Redesigning a nanobody against 6-carboxy-5,6,7,8-tetrahydropterin synthase

The target is bacterial 6-carboxy-5,6,7,8-tetrahydropterin synthase: MPGKWKLTIAQEFSASHQLRNYCGKCENMHGHNFGVEVVVEGDTLDPEVQYLVDFKTLKGMTKSVLERLDHTHLNEVECFKEINPSSENLAMFIYRNLKAGMPENVSLVEVSVSENNTSKATYWEE

The starting nanobody, numbered sequentially along its chain, is: EVQLVESGGGLVQAGGSLRLSCVASGIDISFNGMAWYRQPPGNERDWVATIIADYKNYADSVKGRFTVSRDNAKNTLYLQMNSLEPEDTATYYCWDAWRQIWGQGTLVTVSS

Computed backbone of the complex, before any changes:
């Protein structure tokens, strides 16, 4: 009955977005520094170095996903032409791309996206 | 409509090489994470390789022999397979991570 480890990294990217059909304020383009948290888990460490996954690797693959979003207007990004680039949908997009690249011994637990330090949206799949 | 069409499969002798292609339409593959999977006869689909921007990752069974790449101008994903073994015999599928869409597959048979 071995325990498990969770590893968490945080990164950010800057982009603008509009939430289509939002009526509280007039639908307007906003710029944000989006915070991104990635949580992975596993039960098998490297036999020599004894990490679950190198943090540099996890950060590097996360950066590869985020660089497609960074410094863009998210509404014009191909995958967000059909859905709003909300924090929820950004979390789902980042999750799905990262899941595809996970090492075999590592499971992606969740991805969170925040527009500020008081609210975040978290996406996961079972 | 998004479609992924694999090609380049065929019969090859052990030790040989083969290059698979996956041409995408209705989607710009330069943006999303893309992957190759394979389904050996009578078995489940196994992950082979993933490419996300410049990040590449491979299943342990193919590391050092297979290379994933893409040509954004042709909207095409590639799998270069070297030093092929009979155990590499499978139908190979490309997969788009965002829309979770599969291609139709291309059969690779490696003979001894």

All structures and binding effects described here are computed, and only experiments could confirm them.

The first variant is T50V/I52Y/A59Y/W98Y. The binder's Thr50 hydrogen-bonds to the backbone of target Ala100, Ile52 rests on Ser64 and Val65, and Ala59 grazes Glu104. In CDR3, Trp98 covers the target's Cys79, Ile83, Met92, Phe93 and Arg96. The result is a large predicted loss. No reliable pose emerges, so the cause is uncertain, although valine cannot make threonine's side-chain hydrogen bond.

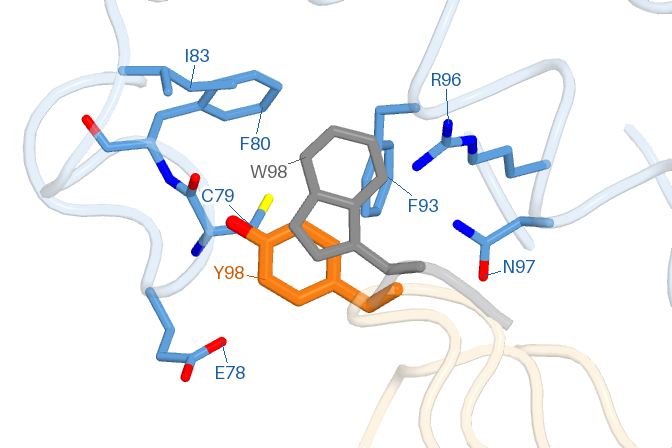
W98Y overlaid on the earlier pose, with the old side chain gray, the new one orange, and target residues, including Cys79, Ile83 and Phe93, blue. Dashes in these pictures mark polar contacts in a single prediction; the text counts only contacts that most of the models share.

In S30N/G33E/T50E/I52V, the changes reach CDR1, where binder Ser30 and Gly33 make backbone hydrogen bonds to target Arg68 and Asn97. This variant ranks far worse than the start and has no convincing placement. Glutamate may be too bulky or too charged for positions 33 and 50.

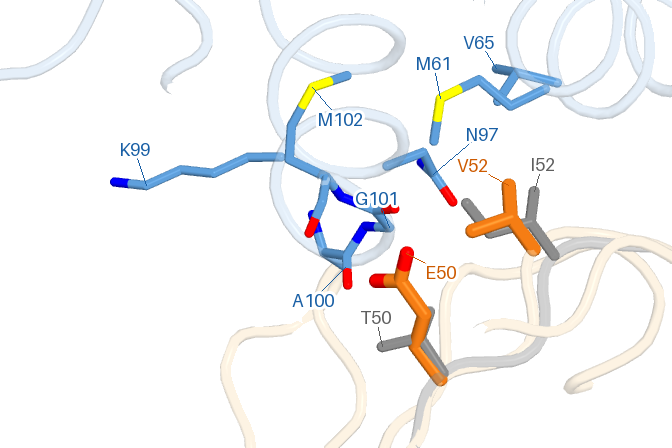
I52V and T50E overlaid on the earlier pose, near target Val65, Ala100 and Gly101.

I27V/N57D alters binder Ile27, which brushes target Glu78, and Asn57, which hydrogen-bonds to the Gly101 backbone. The modelled interaction gets weaker. Val27 makes no lasting contact, and Asp57 only grazes Gly101. An unpartnered negative charge beside the target backbone may be the cost.

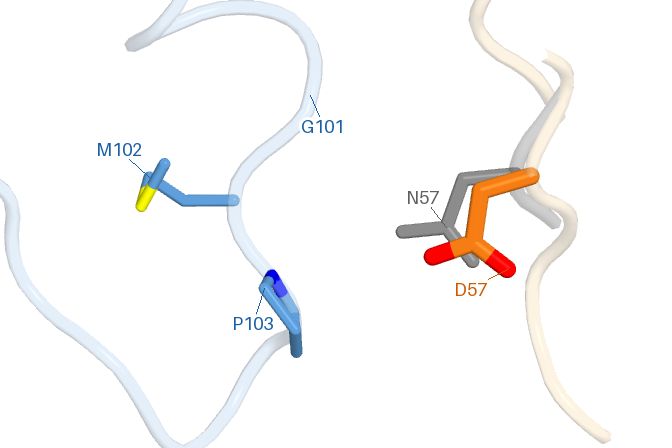
N57D beside target Gly101, Met102 and Pro103.

F31S/A53V replaces the binder's Phe31, which lies against target Arg68, Leu69, Val77, Cys79 and Phe93, and Ala53, which touches Ser64. The ranking is about level, and the starting design remains the current lead. Ser31 hydrogen-bonds to target Glu78, as does the backbone of binder Asp28, while Val53 meets Ser64 and Arg68. These contacts may offset the missing ring and a lost salt bridge between binder Arg99 and Glu78.

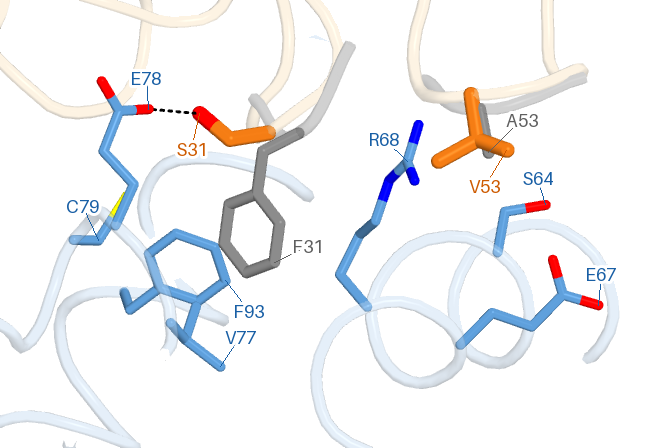
F31S and A53V with target Ser64, Arg68, Glu78 and Phe93.

N57W/W98L exchanges the binder asparagine bonded to target Gly101 and the tryptophan covering the patch around Phe93. This variant is expected to be a much weaker binder. Trp57 lies against target Met61, while Leu98 keeps Cys79, Phe93 and the backbone bond to Arg96 but no longer reaches Ile83 or Met92. Leucine probably fills the patch less well, though Trp57 may share the blame.

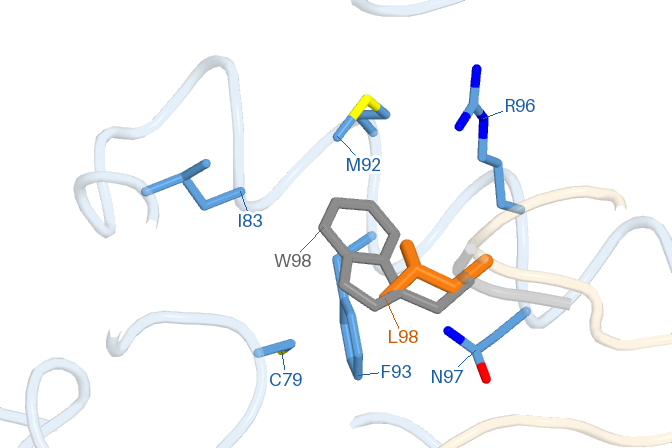
W98L among target Cys79, Ile83, Met92 and Phe93.

F31K/Y55H/R99L/Q100E changes the binder's Phe31 ring, Tyr55 on target Met61, Arg99 paired with Glu78, and Gln100 against Arg96. A large predicted loss follows, with no dependable pose. Lysine in the mostly nonpolar surroundings of position 31 is one plausible cause.

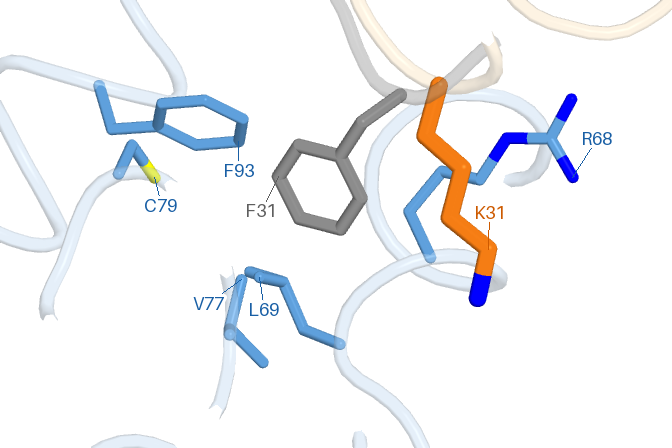
F31K overlaid on the earlier pose, near target Arg68, Val77 and Phe93.

I52L/A53S/W98F/R99Y alters two CDR2 residues beside target Ser64, together with the CDR3 tryptophan on Phe93 and the arginine paired with Glu78. It ranks better and becomes the current lead. Leu52 reaches target Met61, Val65, Asn97, Leu98 and Gly101, while Ser53 just brushes Ser64. Binder Phe98 retains Cys79, Met92, Phe93 and Arg96, and Tyr99 leans on Cys79. Improved nonpolar packing may outweigh the lost salt bridge, but no single change can take the credit.

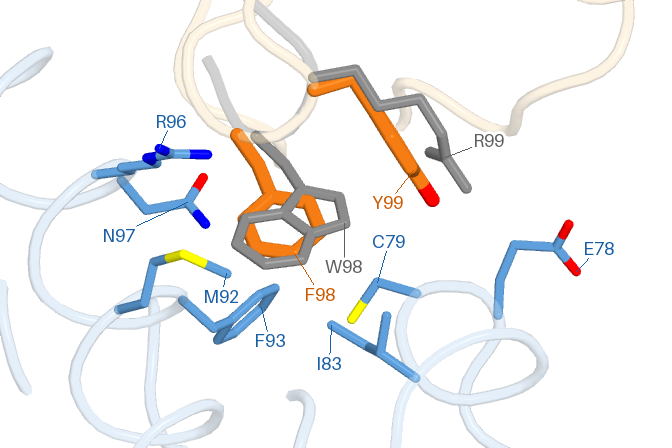
W98F and R99Y with target Glu78, Cys79, Met92 and Phe93.

On this background, G33A/K56L changes binder Gly33, backbone-bonded to target Asn97, and Lys56, which has no regular partner. There is a predicted gain, and both changes are carried forward. Ala33 keeps the bond and now also packs against Asn97, while Leu56 stays clear of the target. Binder Phe31 gains contact with Val77, Cys79 and Phe93, although Leu52 loses Asn97 and Leu98. The added methyl group may help seat CDR1, but an indirect effect of Leu56 is possible.

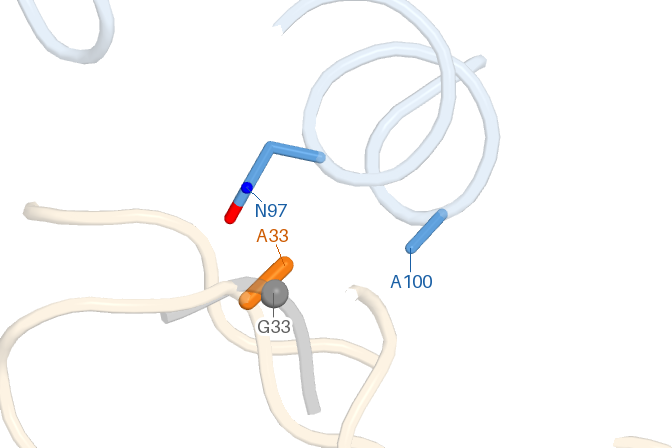
G33A beside target Asn97 and Ala100.

I27D/Y55L/N57S/A97G replaces binder Tyr55, now on target Gly60 and Met61, and Asn57, bonded to Gly101. Binder Ile27 only skims target Glu78, as Ala97 does Arg96 and Ala100. The modelled interaction gets much weaker, and the pose is uncertain. Removing the tyrosine ring or loosening CDR3 with glycine could contribute.

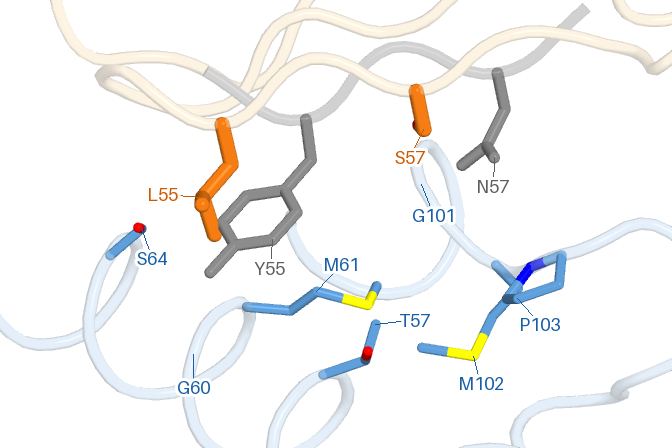
Y55L and N57S with target Gly60, Met61 and Gly101.

Y55F/F98K/Y99N/Q100E removes the hydroxyl of binder Tyr55 and rewrites the CDR3 stretch that contacts target Cys79, Met92, Phe93 and Arg96. It ranks far worse than the current lead and cannot be placed reliably. Lysine and asparagine are probably poor substitutes for aromatic rings on this largely hydrophobic surface.

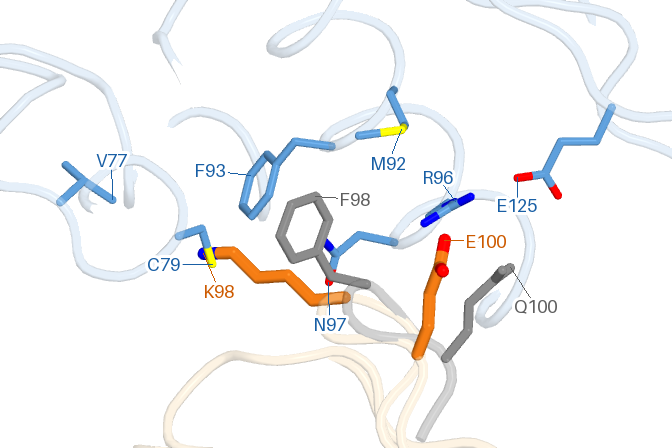
F98K and Q100E overlaid on the earlier pose, near target Met92, Phe93 and Arg96.

In D28N/I29L/S53G/N57T, the outgoing binder residues Asp28 and Ser53 lightly touch target Glu78 and Ser64, Ile29 has no consistent contact, and Asn57 bonds to Gly101. Predicted binding is essentially unchanged, so the current lead stays. Asn28 gains a backbone hydrogen bond to Glu78, while Thr57 loses the bond to Gly101. These effects may cancel, or both may be small.

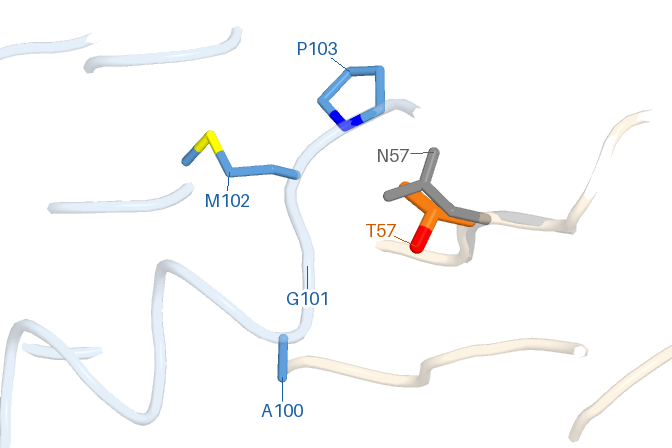
N57T beside target Ala100 and Gly101.

G26Y/F31E/A97D/Y99I changes two peripheral binder residues, Gly26 and Ala97, and two rings that meet target Cys79, Phe31 and Tyr99. The predicted loss is large, and no trustworthy pose remains. Since a variant with serine at 31 is tolerated, burying a charge there is a likelier problem than simply losing the ring, though the other changes may matter too.

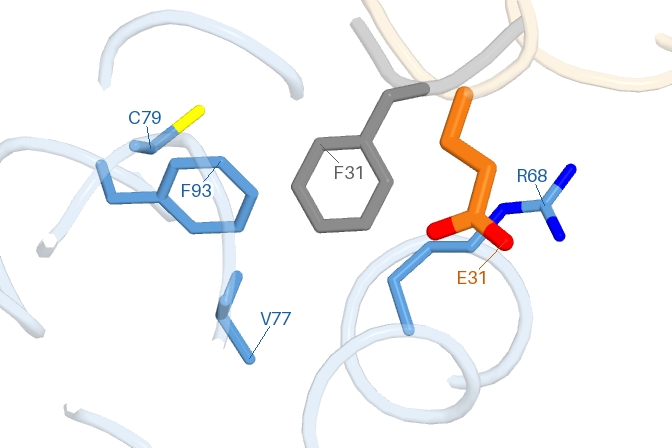
F31E overlaid on the earlier pose, among target Arg68, Val77, Cys79 and Phe93.

D28T/S53D/A59H changes three binder residues that only graze the target, at Glu78, Ser64 and Glu104 respectively. The variant is expected to be a stronger binder and becomes the current lead. Thr28 hydrogen-bonds to Glu78 through both backbone and side chain, Asp53 bonds to Ser64 and forms a salt bridge with target Arg68, and His59 remains marginal. Binder Tyr55 also gains bonds to the target backbone at Gly60 and Met61. Better charge matching is a likely reason, as one acid leaves the vicinity of Glu78 and another arrives beside Arg68.

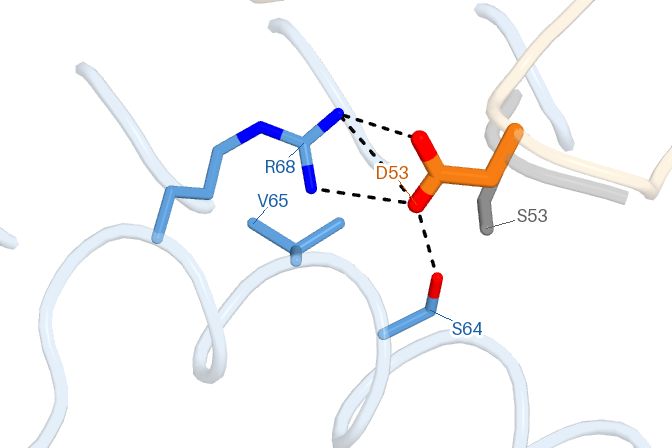
S53D with target Ser64, Val65 and Arg68.

T28D/L52I/D53S restores earlier binder residues in place of Thr28 on target Glu78, Leu52 on Met61 and Val65, and Asp53 on Ser64 and Arg68. It ranks worse. Asp28 keeps the backbone bond but brings a like charge near Glu78, and Ser53 bonds to target Glu67 with no salt bridge to Arg68. Ile52 packs much as leucine does, which suggests that the cost is mainly electrostatic.

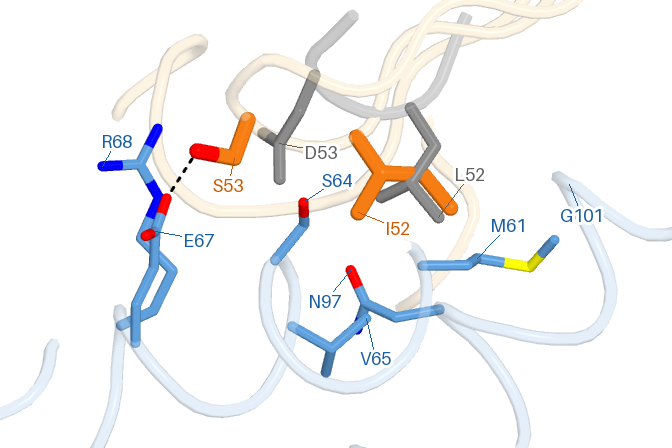
L52I and D53S with target Met61, Val65, Glu67 and Arg68.

G26R/D53I/F98Y replaces binder Gly26 near target Glu78, the salt-bridging Asp53, and Phe98 on Cys79, Met92 and Phe93. The modelled interaction gets weaker. Arg26 hardly engages Glu78, Ile53 touches Ser64 and Arg68 without polar bonds, and Tyr98 loses Met92. The missing charge pair, the altered ring packing or both could be responsible.

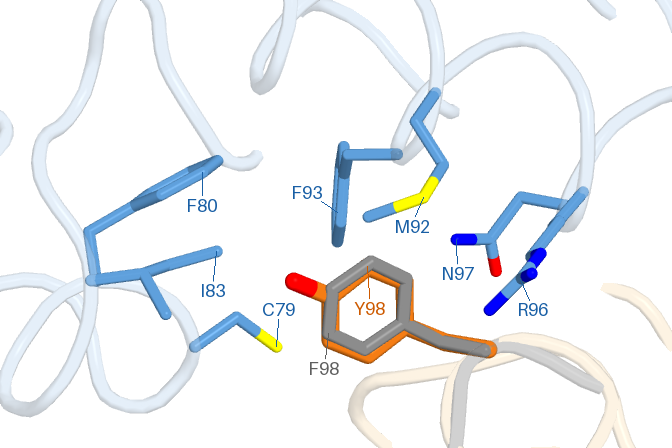
F98Y among target Cys79, Met92, Phe93 and Arg96.

S30N/N57S alters binder Ser30, backbone-bonded to target Arg68, and Asn57, bonded to Gly101. It ranks about the same and is not carried forward. Asn30 preserves the backbone bond, while Ser57 has no persistent contact, suggesting that the Gly101 bond is dispensable.

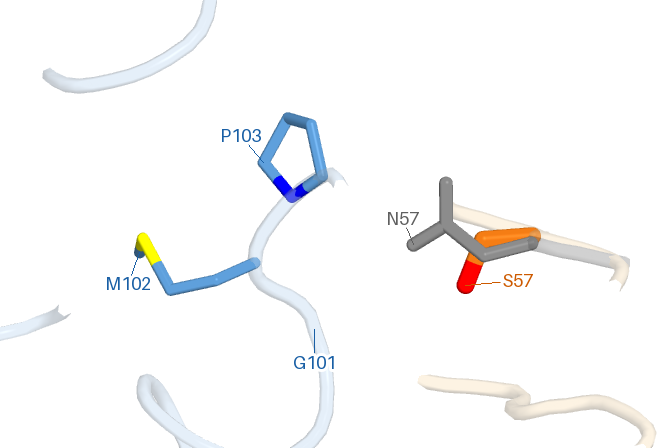
N57S beside target Gly101, Met102 and Pro103.

The best design overall carries D28T/G33A/I52L/A53D/K56L/A59H/W98F/R99Y. It ranks far better than the start and has a confidently predicted interface. Its sequence is: EVQLVESGGGLVQAGGSLRLSCVASGITISFNAMAWYRQPPGNERDWVATILDDYLNYHDSVKGRFTVSRDNAKNTLYLQMNSLEPEDTATYYCWDAFYQIWGQGTLVTVSS

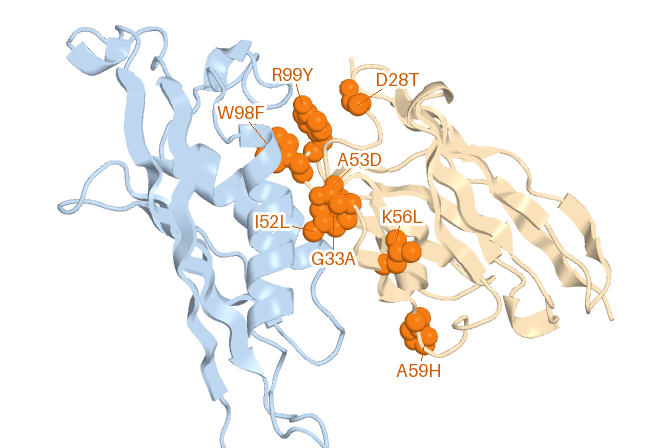
The final complex, with the target pale blue, the binder pale orange, and side chains that differ from the start as orange spheres.

The predictions favor a binder that covers the target's hydrophobic patch around Cys79 and Phe93 with aromatic rings: Phe31, Tyr99, and Phe98, which also reaches Met92. In CDR2, they favor Leu52 and Tyr55 against the target helix bearing Met61 and Val65. Around this packing, the preferred polar groups are an acid at binder position 53 for target Arg68 and Ser64, and a neutral hydrogen-bonding residue at 28 for Glu78. The binder's small Ala33 fits against target Asn97, while Thr50 and Gln100 bond to Ala100 and Arg96.

Binder position 57 appears to accept small, neutral polar side chains. The predictions disfavor variants with charges at binder positions 31, 33, 50, 57 or 98, with Leu98 alongside Trp57, or with an acid facing target Glu78, although each of these is tested only in company with other changes.